# A nanobody against holo-[acyl-carrier-protein] synthase

A histidine stood out at this site, set on a helical stretch among acidic and hydrophobic neighbours and able both to hydrogen-bond and to pack with its ring. It belonged to the target, holo-[acyl-carrier-protein] synthase from Planctomycetia.

Target sequence: MEILGLGTQVMECARVRQLLDEHADAFLRQVYTDREVRFCNAKRQTTEQYTALWAAKEAVFRALGTTWKRGMNWTDVEIFCDPGTPPHATVSGATRELMTARGANHVMLTLAFCRSFATATAIAGRAAGPPVPEDTALDD

Starting nanobody: EVQLVESGGGLVQPGRSLTLSCAASGFDVDENLTGWYRQAPGKQRELVAAIYKEDIEYADSVKGRFTISRDNAKNSIYLQMNSLRPEDTALYYCAALIPRSMESYWGQGTQVTVSS

Modelled complex:
Amino acid sequence: MEILGLGTQVMECARVRQLLDEHADAFLRQVYTDREVRFCNAKRQTTEQYTALWAAKEAVFRALGTTWKRGMNWTDVEIFCDPGTPPHATVSGATRELMTARGANHVMLTLAFCRSFATATAIAGRAAGPPVPEDTALDD
Amino acid sequence: EVQLVESGGGLVQPGRSLTLSCAASGFDVDENLTGWYRQAPGKQRELVAAIYKEDIEYADSVKGRFTISRDNAKNSIYLQMNSLRPEDTALYYCAALIPRSMESYWGQGTQVTVSS
Repeated sequence: MEILGLGTQVMECARVRQLLDEHADAFLRQVYTDREVRFCNAKRQTTEQYTALWAAKEAVFRALGTTWKRGMNWTDVEIFCDPGTPPHATVSGATRELMTARGANHVMLTLAFCRSFATATAIAGRAAGPPVPEDTALDD
Repeated sequence: EVQLVESGGGLVQPGRSLTLSCAASGFDVDENLTGWYRQAPGKQRELVAAIYKEDIEYADSVKGRFTISRDNAKNSIYLQMNSLRPEDTALYYCAALIPRSMESYWGQGTQVTVSS
């Protein structure tokens, strides 16, 4: 895989706890997909999990050489944390267009958290595509 | 700079209606999460209604009685409150979440008192 960018983000869980307390579902709707909300709400460390997913989204933007901008949504990046597999992300919307324009087709992701902080690191890259269906011959 | 200015609060009898207004500056209401929150004496602040693009959310206690709306030309949001009850008495705040920073901004609040 060719590496095109690297991004990392650290985020305080206390900030996310404050947003949850003040804005509840309104905040969640802005940052997370319905699937991500159900995933986080099923965890004992609920706030820490929300913080980790948000940090992961920012890390992905940074790996693509950008930050959140007008026209993009936090939900363009959806984080999956299945047991026994590395976390991964899908990228959609305007953020996918940016990803494609920069030549990236793959995102690698890791994240971690404790009571006070969450961190994530993302690598944007280009993985080998499927085999070319047939050769293009040069004409004489 | 972000500013939110509420108006339209007052004293009304139960069963009557009232419209709250919130004029916003420093951001566009059609591009940001905006909404109304309220705090009754001795209680925690709670969401009343929020609007983001085409999506609207209401607290269960106000569904069917309150309607949030947005006027992009005036950069304002409104809360139409029908069938008011004494338990709707509270200080009502207009608030916004700016997506880039996820910073929240709050107005000064406007008092609504429903008294029989």

Nothing was measured experimentally; all structures and binding effects were computational predictions. Numbering ran sequentially along each chain, without an antibody scheme. Each variant was compared with its parent sequence, the best design at that point.

## CDR2 beside the target's Arg29

The D55N change was predicted to be about neutral for binding. The binder's Asp55 had rested against the target's Arg29, whereas asparagine found no steady partner. Neither that contact nor the negative charge appeared to matter much, and Asp55 stayed.

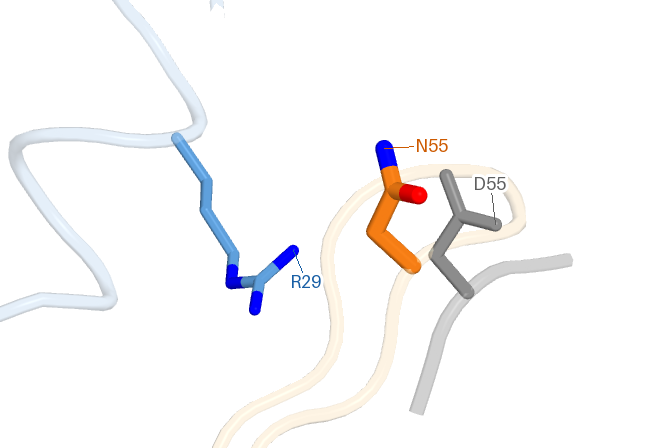
D55N beside the target's Arg29, with the old side chain in gray, the new one in orange and target residues in blue. These views use one predicted model apiece and draw its polar contacts as dashes; the text goes by what most predictions agree on, which may be fewer bonds.

## CDR3 along the helices

The interaction made by the E103R variant gained predicted strength over the parent sequence. The binder's Glu103 had only grazed the target's Arg15, and arginine put a like charge near it, so the local contacts did not explain the gain. Elsewhere, the binder's Asp30 acquired a salt bridge to the target's Arg70, and its Leu33 a backbone hydrogen bond to the target's Gln30, suggesting an indirect benefit. E103R was carried forward.

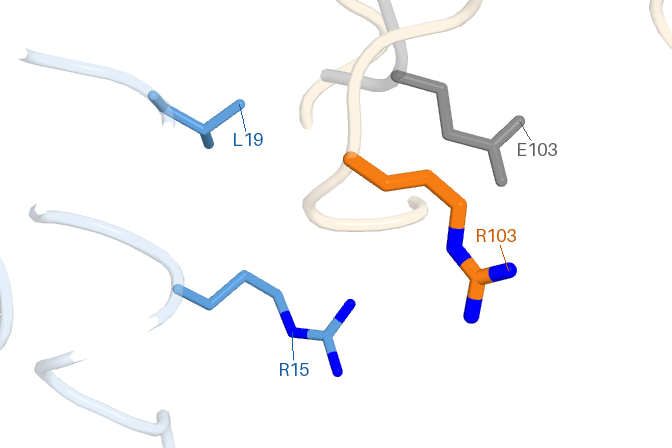
E103R with the target's Arg15 and Leu19.

The L97S variant's modelled binding underperformed that of the parent sequence. The binder's Leu97 had lain against the target's Leu19, His23 and Phe27. Serine kept His23 and hydrogen-bonded to Gln30, but no longer reached the two hydrophobic residues. The polar bond was probably poor compensation for uncovering that greasy patch.

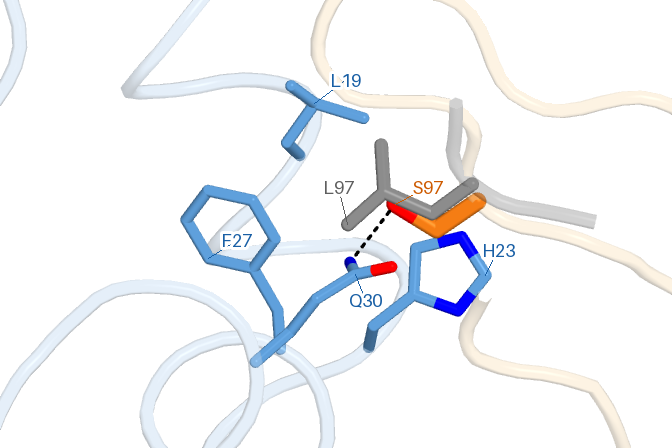
L97S among the target's Leu19, His23, Phe27 and Gln30.

With M102R swapped in, the nanobody ended up a far weaker predicted binder. Its Met102 had nestled against the target's Met11 and Trp54. The variant could not be placed on the target with confidence, so the arginine's contacts were unknown. One plausible reading was that this nonpolar spot could not accommodate a long, charged side chain.

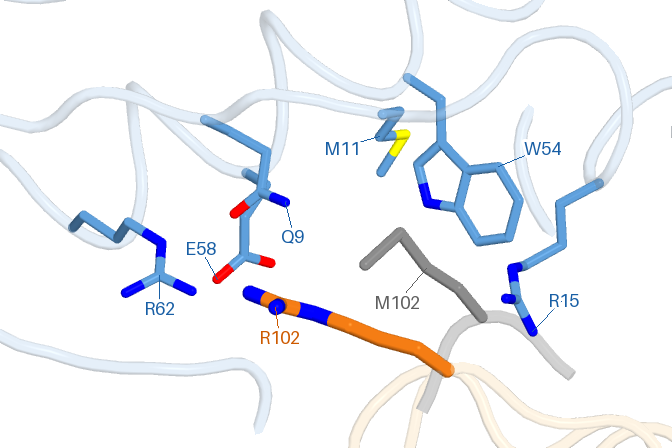
M102R laid onto the earlier design's pose, near the target's Met11, Arg15, Trp54 and Glu58.

## The charged side chains of CDR2

The K53T change hurt predicted binding severely. The binder's Lys53 had hydrogen-bonded to the target's Asn73 and the backbone of Met72, while the shorter threonine made no lasting contact. The binder's Glu31 also lost its packing and salt bridge with the target's Arg70. A like-charge approach between the binder's Glu57 and the target's Asp25 disappeared too, apparently a small relief. Lysine's reach seemed to help secure this target loop.

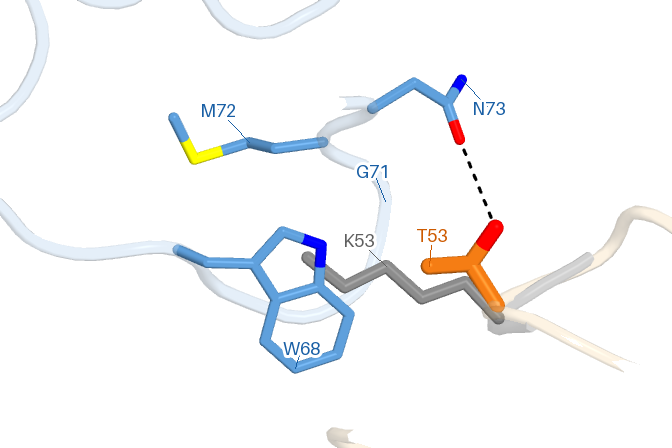
K53T, with the old binder laid onto the new pose, beside the target's Trp68, Gly71, Met72 and Asn73.

The interaction made by the E57N variant kept roughly the computed strength of the parent sequence. The binder's Glu57 had packed and formed a salt bridge with the target's Arg29, while sitting near the negative Asp25. Asparagine only brushed both. Losing an attraction and a repulsion together may have evened out, and Glu57 was retained.

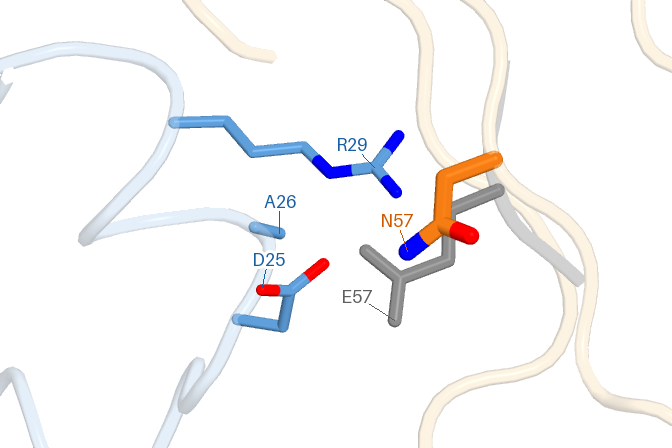
E57N with the target's Asp25, Ala26 and Arg29.

## CDR1 over the target's Ala26

The L33Y variant's predicted binding fell short of the parent sequence's. Like leucine, tyrosine touched the target's Ala26 and made a backbone hydrogen bond to Gln30. However, the binder's Arg100 lost a salt bridge to the target's Glu58, and its Trp106 came away from the target's Glu22. The bulky ring may have shifted the binder without adding a contact of its own.

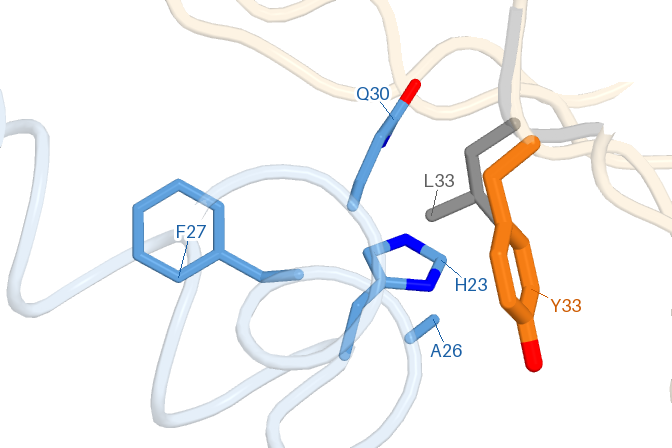
L33Y facing the target's His23, Ala26, Phe27 and Gln30.

Swapping in L33M gave a stronger predicted binder. Methionine preserved the contact with the target's Ala26 and the backbone bond to Gln30, and also reached His23. Its flexible, unbranched chain probably followed the helical surface better than branched leucine or rigid tyrosine. The parent sequence now carried L33M/E103R.

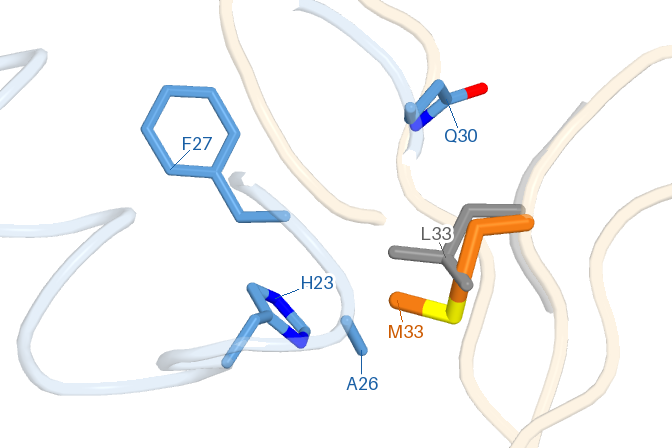
L33M facing the target's His23, Ala26, Phe27 and Gln30.

## CDR3 at the target's Trp68

The R100A change helped predicted binding greatly. The binder's Arg100 had leaned on the target's Trp68, whereas alanine hardly met Trp68 or Trp74. Next door, the binder's Pro99 gained packing against the target's Val31. Removing a large side chain may have let the loop settle closer, outweighing the lost contact. The parent sequence became L33M/R100A/E103R.

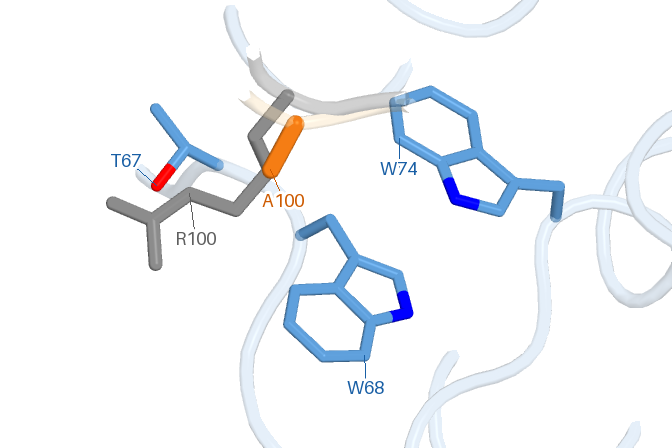
R100A near the target's Thr67, Trp68 and Trp74.

## The target's helical face from His23 to Gln30

The interaction made by the M33L variant lost much of the parent sequence's predicted strength. This reversion kept the contacts with the target's Ala26 and Gln30 but gave up His23. The binder's Leu97 picked up that histidine, evidently without making good the loss. Methionine had thus been favored over leucine in two backgrounds.

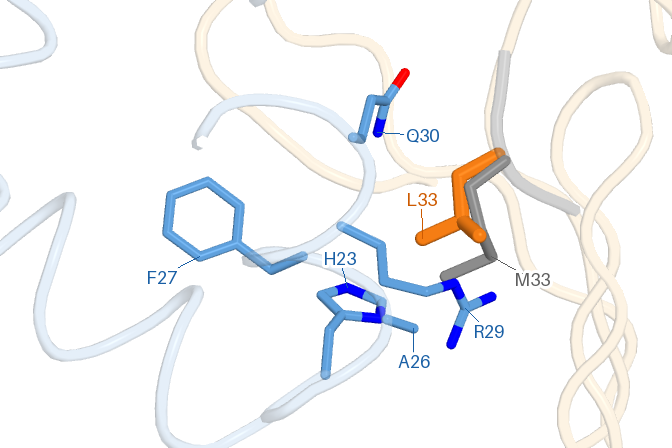
M33L with the target's His23, Ala26, Phe27, Arg29 and Gln30.

The E57F variant underperformed the parent sequence in computed binding. Phenylalanine lay against the target's Ala26 and Arg29, and the binder's Leu97 gained contact with the target's His23. Both the Arg29 salt bridge and the repulsion from Asp25 were gone. Because asparagine had shed the same charge harmlessly in an earlier parent, the likelier problem was a large hydrophobic ring between charged neighbours.

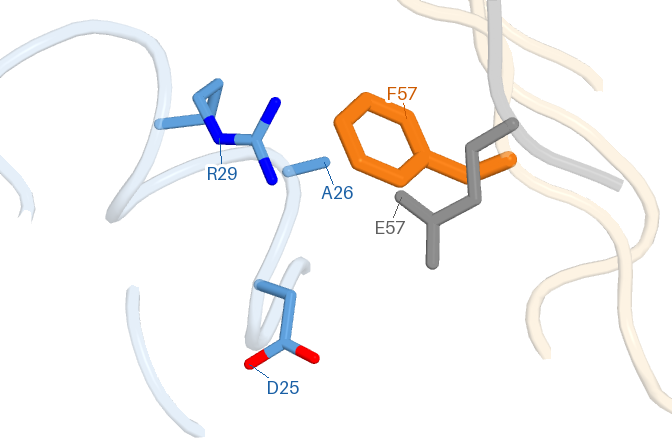
E57F beside the target's Asp25, Ala26 and Arg29.

## Around the target's loop from Thr67 to Trp74

With A100L swapped in, the nanobody was expected to bind more weakly. Leucine merely skimmed the target's Thr67, Trp68 and Trp74, adding little to alanine's faint contacts. The binder's Lys53 regained its hydrogen bond to the target's Met72 backbone, so the contacts did not account for the decline. Together with the arginine result, it suggested a preference for a small residue here.

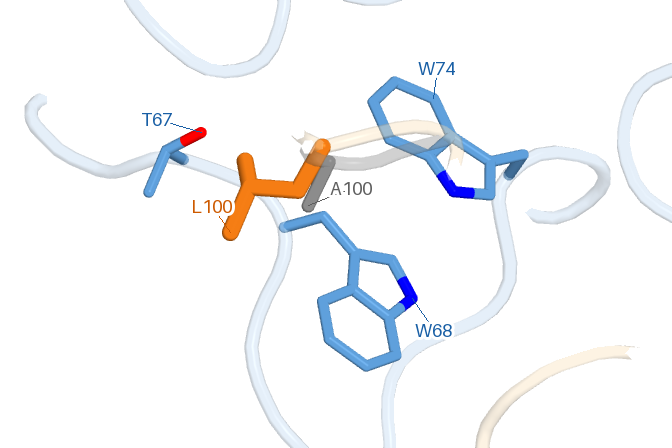
A100L near the target's Thr67, Trp68 and Trp74.

The Y52R change, in CDR2, hurt modelled binding. The binder's Tyr52 had packed against the target's Gln30. Arginine did so too, and added hydrogen bonds to Gln30 and Asn73. Those bonds may not have repaid the cost of ordering a flexible, charged side chain and stripping away its water.

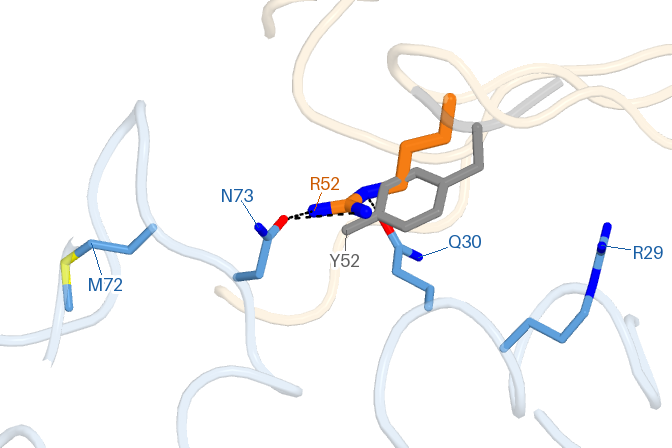
Y52R with the target's Arg29, Gln30, Met72 and Asn73.

## The flanks of CDR3

The L97F variant's predicted binding fell far below that of the parent sequence. Leucine had contacted the target's Leu19 and Phe27, with a backbone hydrogen bond to Gln30. Phenylalanine kept these and also pressed on His23, Gln30, Val31 and Trp54. The extra contacts probably reflected crowding: serine had seemed too small and polar for this space, and phenylalanine too large.

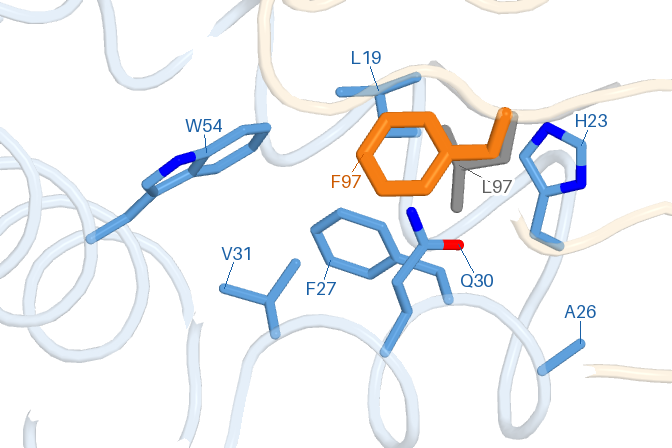
L97F among the target's Leu19, His23, Phe27, Gln30, Val31 and Trp54.

Swapping in S104G left a weaker predicted binder. The binder's Ser104 had hydrogen-bonded to the target's Glu22 and His23 and packed against the histidine. Glycine scarcely reached Leu19 or His23, although the binder's Leu97 again picked up His23. The missing hydroxyl was the likely cost, perhaps along with a looser backbone.

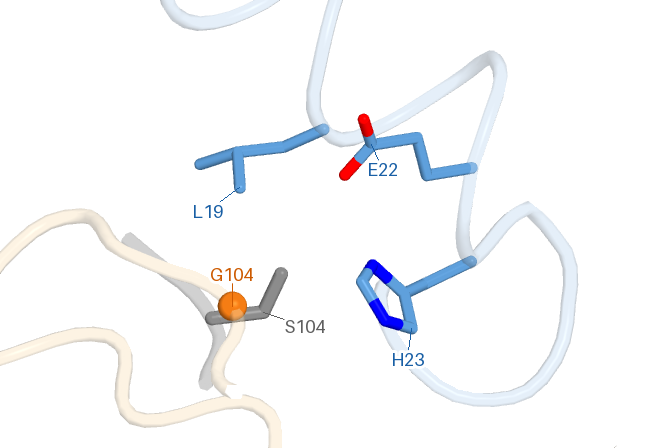
S104G with the target's Leu19, Glu22 and His23.

## The whole interface

The best design carried the substitutions L33M/R100A/E103R. It was predicted to bind far better than the starting nanobody, with a confidently modelled interface.

Final sequence: EVQLVESGGGLVQPGRSLTLSCAASGFDVDENMTGWYRQAPGKQRELVAAIYKEDIEYADSVKGRFTISRDNAKNSIYLQMNSLRPEDTALYYCAALIPASMRSYWGQGTQVTVSS

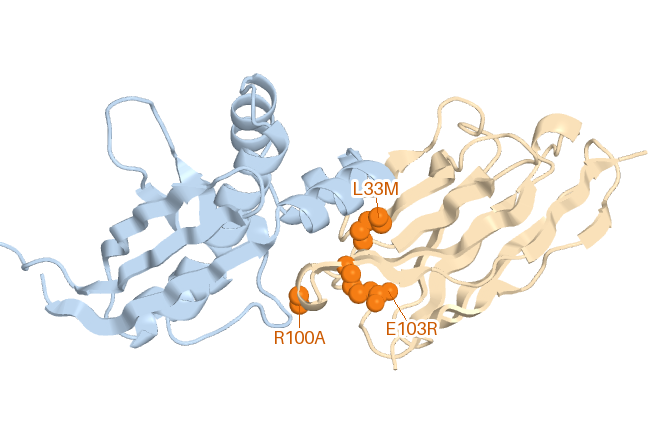
The final complex, with the target in pale blue, the binder in pale orange and the L33M/R100A/E103R side chains as orange spheres.

On the target's helices, the predictions favored well-fitted nonpolar side chains: the binder's Met33 on His23 and Ala26, its Leu97 on Leu19 and Phe27, its Pro99 on Val31 and Trp54, and its Met102 on Met11 and Trp54. They also favored a small residue at binder position 100, tyrosine over arginine at 52 and, for unclear reasons, arginine over glutamate at 103.

Around that core, they favored the binder's long Lys53 reaching the target's Asn73, and its Ser104 bonding to the target's Glu22 and His23. The binder's Tyr37 and Trp106 also met that histidine, and its Asp28, Asp30 and Glu31 gathered at the target's Arg70, though none of these five was varied.

The predictions disfavored bulky rings at binder positions 33, 57 and 97, a return to leucine at 33, arginine at 102, and shorter side chains at 53, 97 and 104. Extra contacts alone were an unreliable guide to better predicted binding.